The target is CheX, a chemotaxis protein from Myxococcota, and the sequence used may be just one domain of it. Its site combines an exposed strand edge, a hydrophobic sheet face and an acidic helical patch.

Target sequence: MEQQGVQLSRWIEVATQCVAEVSESSLSTPVSVSVEPPPASGLWGSLVALVSGNNVTCVGISSTPEGCRTLAGAMLGMEPADAADLSHDDVRDSIGELVNILAGAMKTKLSNEDPALTLGLPLFIDGMYESDSRSLTANVVCDVGETRCVLTVLVGAQQRRQAA

The starting design is a 77-residue minibinder: MPKIRVYLRENKKGRKYLYIELEDPEDFGFDNLSDVEEGLEYLKDELHSNFKDLTKKDKETAIAAFKLVLETLLKKN

A model of the two together, with the target as the first chain:
């Protein structure tokens, strides 16, 4: 019996667990899952690919520009007021690092289920996900402290459309 | 159709990443697959021209990841 890859629901479970763990360890900040809708537009975010054979999954974190500055400040050990002065470059670097740490934690947590997982090159996206995209994503809205974020999982269309 | 700019960047720790800049963020969708293909060709050209030190695996995974991102931006007709 052949079982291929990690299922979307498991990806979401692991991503949710790992964002909480990484936020505690890297940001000293608790995470809670929100039932609130995601922000409608204008988000910044970063994604990292987790790759196994021909299967590619991306995981990412996004927030408003202000939310990303707050997260970046926390990564750098800054007070919120000082974080407001962070440059776009510093925000991109810090959010990318946060997502890279998240993806690494997920790879480790999944190592028994898929030992071939590797991390790909991170992406940072300025000008962000909107509601009318194709349904190849799963989003979890979460609060990292007081910062509303979207935790995103993208899977390939072939992986989602197994055997019709 | 939003314009896409793609840059290969290096953070302060030396980690390489793709920076994707979308113009007109209130219209995040591509209208058709040729826009997706154009974005992918731009990335391929950039990786082959400017980042020869990246492994073949890193280049292939970046292209695959970028394709997933662009497909989420493709508007449903």

Every structure and outcome here comes from computational prediction, without experimental confirmation.

The binder's second strand pairs with the backbone of target Pro122, Phe124 and Asp126, while its second helix covers the hydrophobic face. Each mutant is made from, and compared with, the best design so far, called the reference. Replacements are always in the binder.

Gly29Arg changes a loop glycine with no stable target contact. The verdict is improved predicted binding, so this mutant becomes the reference. The arginine lies against target Glu130 and forms a salt bridge with Asp132, suggesting that a long, positive side chain reaches acidic surface that glycine cannot.

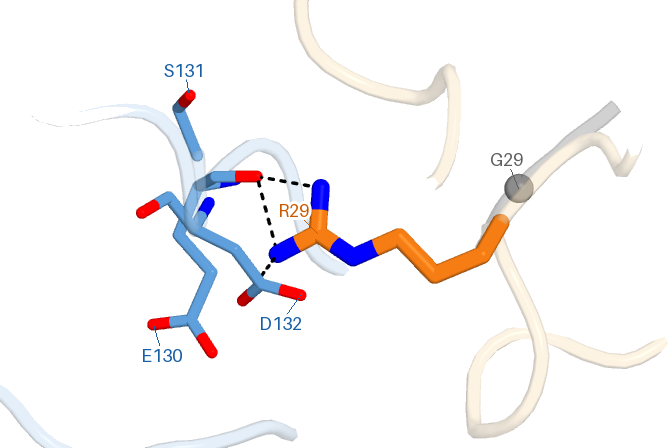
Gly29Arg beside target Glu130, Ser131 and Asp132, with the old residue gray, the new one orange and target residues blue. Here and below, any dashes link polar atoms that lie close in one sampled model; the discussion ignores those that don't recur across predictions.

Asp58Trp replaces a second-helix aspartate resting against target Leu121. The prediction finds it detrimental. Tryptophan still touches that leucine, but binder Leu54 no longer does, while binder Tyr17 gains a hydrogen bond to target Arg92. The bulky ring may disturb neighboring packing.

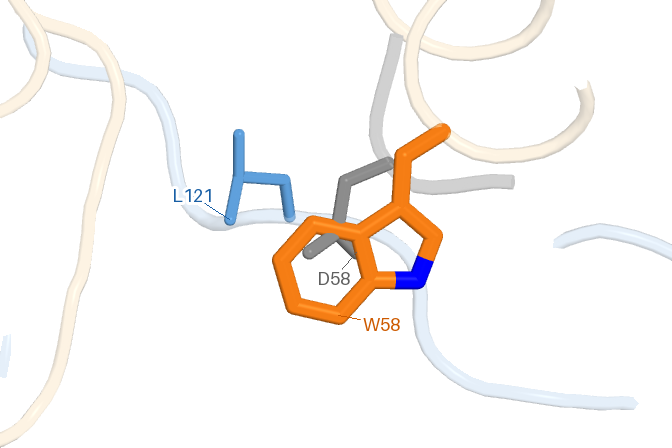
Asp58Trp beside target Leu121.

Phe28Tyr and Ala65Val come together. The loop phenylalanine touches target Gly127 and Met128, and the helix alanine touches target Leu123. With both, the binder is predicted to hold CheX less firmly. Tyrosine has no lasting contact, and although valine adds target Cys58, binder Thr61 and Ala64 lose target Val51 and Val56. Valine may prop the helix away, but either replacement could be responsible.

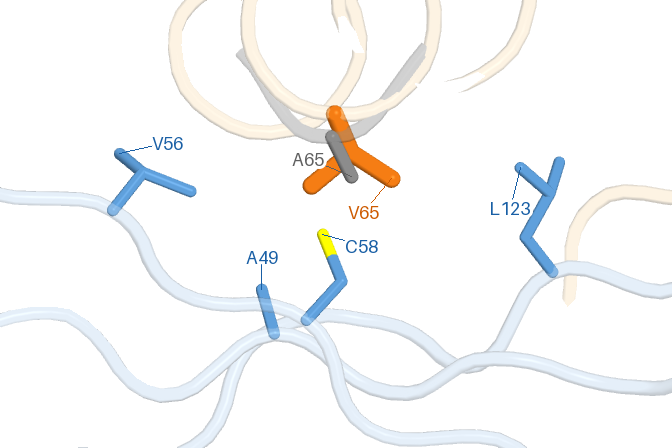
Ala65Val among target Ala49, Val56, Cys58 and Leu123.

Asn11Asp alters a first-strand residue lying against target Asp93. This mutant may well bind less tightly than the reference, according to the prediction. The contact persists, but now puts two carboxylates together, so repulsion is a likely cause.

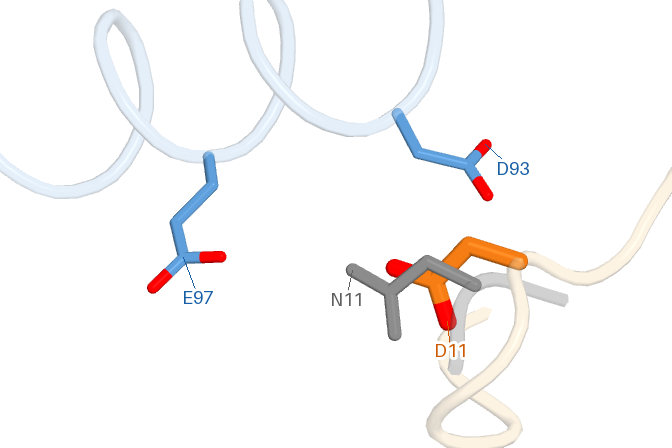
Asn11Asp near target Asp93 and Glu97.

Pro25Gly removes a loop proline that only grazes target Gly127. The computed verdict is greatly reduced binding. Glycine makes no stable contact, and binder Ile20 and Arg29 lose target Ile125 and Glu130, respectively. Since the proline touches so little, its value probably lies in stiffening the loop.

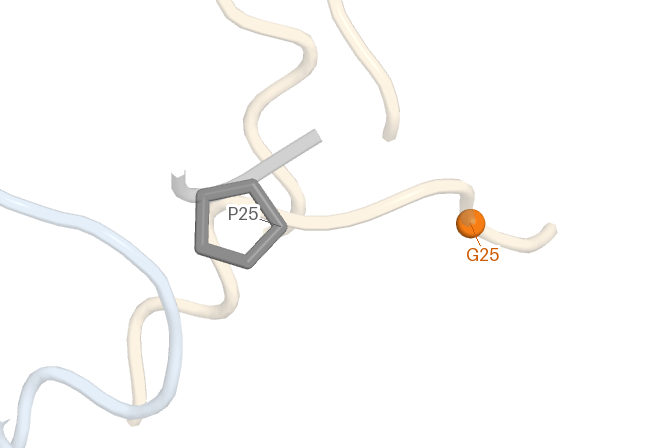
Pro25Gly, with the old binder overlaid on the new pose and no target residue close enough to draw.

Lys57Ile replaces a second-helix lysine that hydrogen-bonds to the backbone of target Leu119. It comes out as detrimental to predicted binding. Isoleucine's side chain cannot donate that bond and finds no other partner, which plausibly explains the loss.

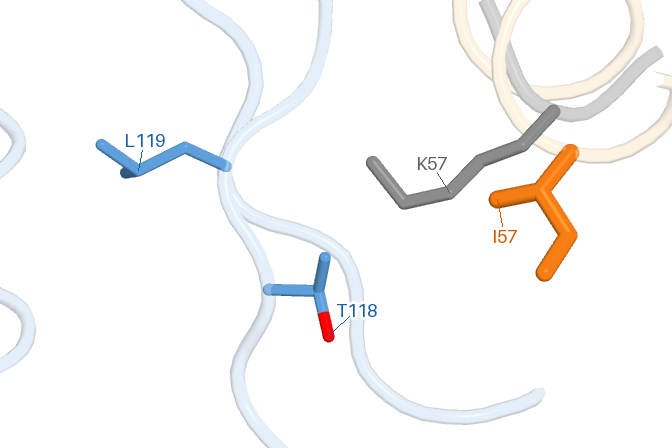
Lys57Ile near target Thr118 and Leu119.

Arg9Asn is paired with Leu18Met. The first-strand arginine forms a salt bridge with target Asp89, close to the like-charged Arg92, while the second-strand leucine touches target Leu121. The binder is expected to grip less firmly with this pair. Methionine keeps the strand pairing and adds target Leu123, but asparagine merely brushes Arg92. The missing bridge is a reasonable suspect, though it isn't isolated.

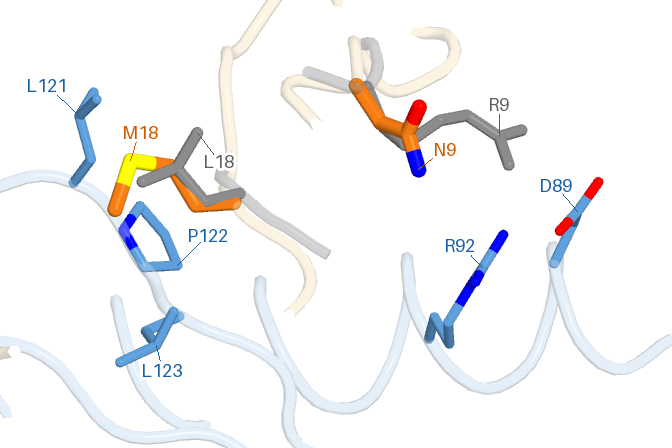
Leu18Met and Arg9Asn with target Asp89, Arg92, Leu121, Pro122 and Leu123.

Arg15Tyr replaces a second-strand arginine that is salt-bridged to target Glu97. Taken alone, it may well loosen the modelled binding. Tyrosine settles on no target residue, suggesting that an aromatic ring cannot stand in for the charge pair.

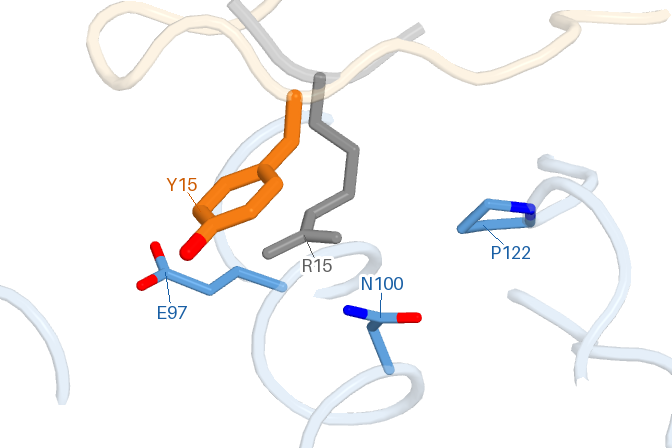
Arg15Tyr near target Glu97, Asn100 and Pro122.

Arg9Glu and Leu68Asn change the partner of target Asp89 and a helix leucine nestled among target Val56, Cys58, Leu154, Val155 and Gly156. The verdict is reduced predicted binding. Glutamate has no stable contact, and asparagine makes only a hydrogen bond to the Val56 backbone. Both the charge reversal and the lost hydrophobic packing could contribute.

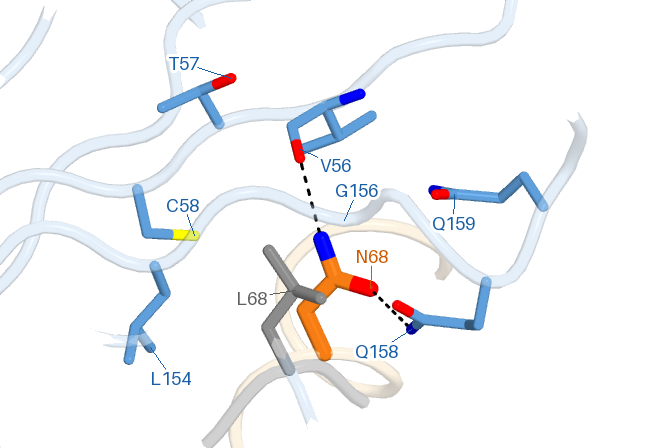
Leu68Asn among target Val56, Cys58, Leu154 and Gly156.

Arg15Met comes with Tyr17Trp, both on the second strand. The arginine pairs with target Glu97, while the tyrosine touches target Arg92, Pro122 and Phe124 and hydrogen-bonds to Asp93. The combination is computed to be detrimental. Methionine only skims target Asn100 and Pro122, and tryptophan lies against Gly96, Glu97, Asn100 and Pro122. Binder Tyr19 also loses its hydrogen bond to target Asp126. New salt bridges from binder Arg9 and Glu21 apparently fail to offset the lost polar contacts.

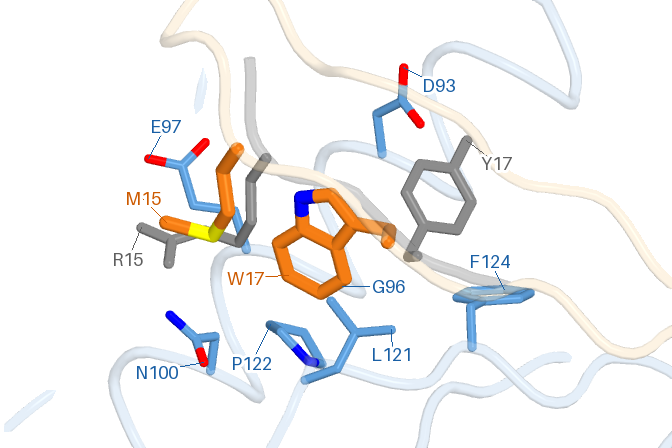
Tyr17Trp and Arg15Met with target Asp93, Gly96, Glu97, Asn100, Pro122 and Phe124.

Asp58Leu returns to the aspartate against target Leu121. With it, the modelled binder holds CheX less firmly. Leucine keeps that contact, and two leucines would ordinarily suit each other, so the contacts don't explain this result.

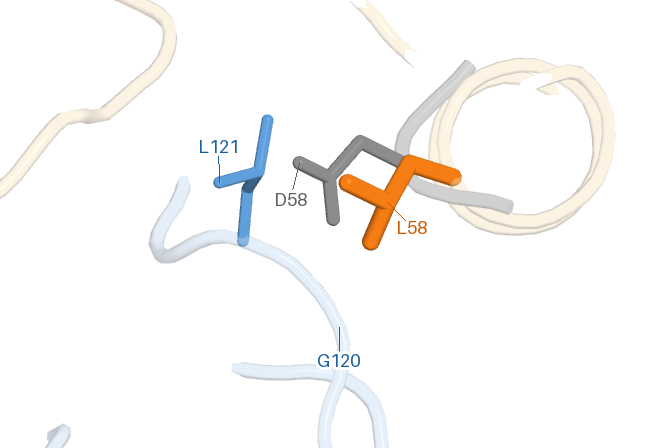
Asp58Leu beside target Gly120 and Leu121.

Arg9Lys and Asp58Glu preserve the charges facing target Asp89 and Leu121, respectively. By prediction, this mutant may well bind less tightly than the reference. Lysine loses the salt bridge yet stays near target Arg92, and glutamate hardly reaches Leu121. Side-chain geometry seems to matter beyond charge, at one position or both.

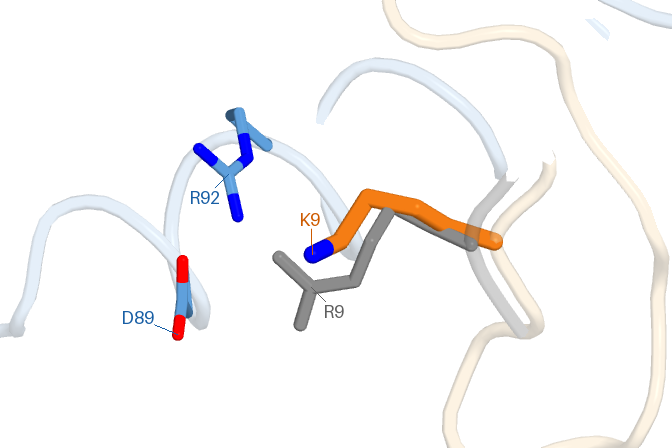
Arg9Lys near target Asp89 and Arg92.

Asn11Tyr puts a ring where asparagine meets target Asp93. The predicted verdict is weaker binding. Tyrosine instead touches target Gly96 and Glu97, hydrogen-bonding to the glycine's backbone. Together with Asn11Asp, this suggests that the position prefers something both compact and neutral.

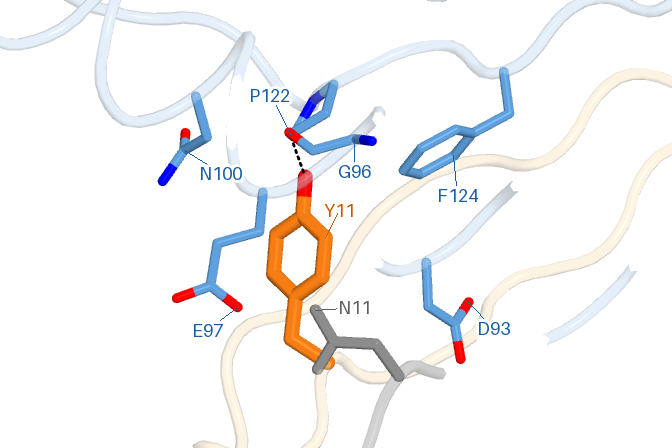
Asn11Tyr near target Asp93, Gly96 and Glu97.

Lys16Trp and Tyr17Met change second-strand neighbors. The lysine grazes target Leu121 and Pro122, and the tyrosine hydrogen-bonds to target Asp93 amid its ring contacts. The pair is predicted to be detrimental. Tryptophan touches as lightly as lysine, while methionine meets target Asp93, Gly96 and Pro122 without that bond. Binder Tyr19 again loses target Asp126, hinting that Tyr17 helps position it, although Tyr17 is never changed alone.

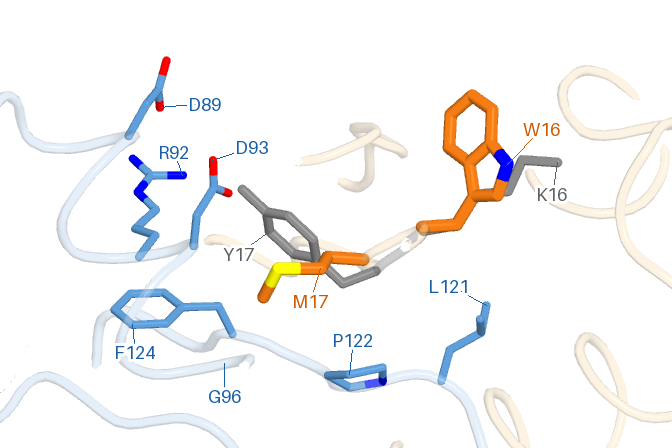
Tyr17Met and Lys16Trp with target Arg92, Asp93, Gly96, Leu121, Pro122 and Phe124.

Thr72Ser removes a methyl group from a second-helix residue resting on target Leu154. The binder is predicted to hold CheX more firmly, so this replacement joins Gly29Arg in the reference. Serine lightly touches target Ser131, Asp132, Thr137 and Leu154. A smaller side chain may let the helix settle better, though the contacts offer little explanation. Binder Arg29 loses target Glu130 here too, so that contact seems dispensable.

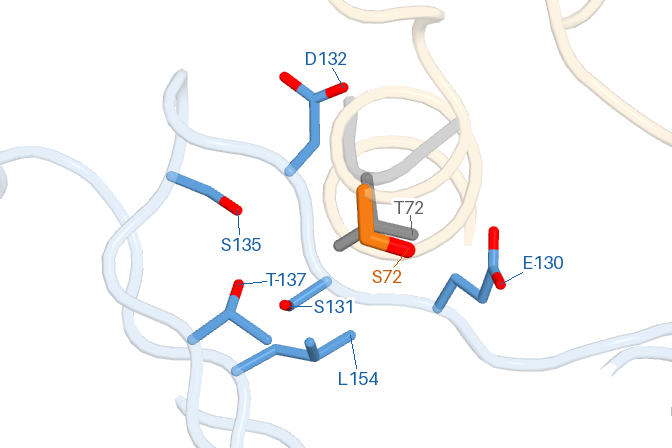
Thr72Ser among target Ser131, Asp132, Thr137 and Leu154.

Glu21Lys and Glu71Gln replace a second-strand glutamate close to target Asp126 and a helix glutamate without a stable contact. In the prediction, this mutant may well bind far more tightly than the reference, and both replacements are kept. Lysine rests against Asp126, glutamine brushes target Arg134, and binder Pro25 and Leu68 gain packing against target Gly127 and Val155. Relief of repulsion at Asp126 is a likely reason, but neither replacement is tested separately.

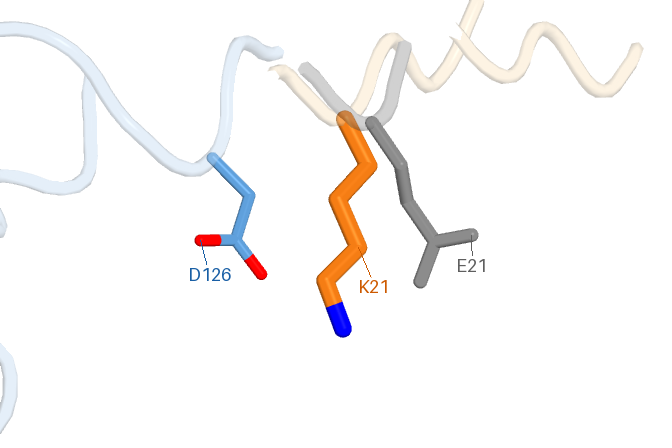
Glu21Lys beside target Asp126.

The best design overall carries Glu21Lys, Gly29Arg, Glu71Gln and Thr72Ser: MPKIRVYLRENKKGRKYLYIKLEDPEDFRFDNLSDVEEGLEYLKDELHSNFKDLTKKDKETAIAAFKLVLQSLLKKN

Its predicted binding is far better than the starting design's, and its interface is modelled with confidence. Here binder Arg29 lies against target Tyr129, without its earlier salt bridge, and binder Ser72 makes a backbone hydrogen bond with target Ser131.

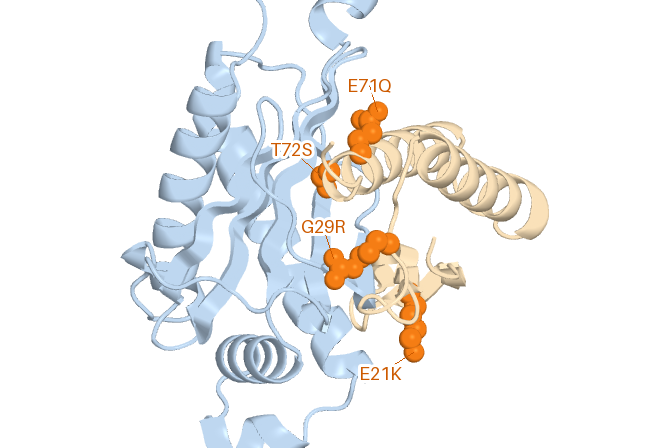
The final complex, with the target pale blue, the binder pale orange and side chains that differ from the start as orange spheres.

The predictions favor a binder that extends the target's sheet through its own Leu18, Ile20 and Leu22, with Tyr17 and Tyr19 supplying rings and hydrogen bonds. On the binder's helix, they favor hydrophobic Leu68 and Val69 against the sheet face, small residues at 72 and probably 65, a hydrogen-bond donor at 57, and aspartate at 58 over the alternatives tried.

Toward the acidic surfaces, they favor binder arginines at 15, 29 and probably 9, a compact neutral residue at 11, and lysine at 21 together with glutamine at 71. They disfavor carboxylates facing the target's acids, bulky rings at binder positions 11, 15 or 58, and especially a flexible glycine in place of binder Pro25.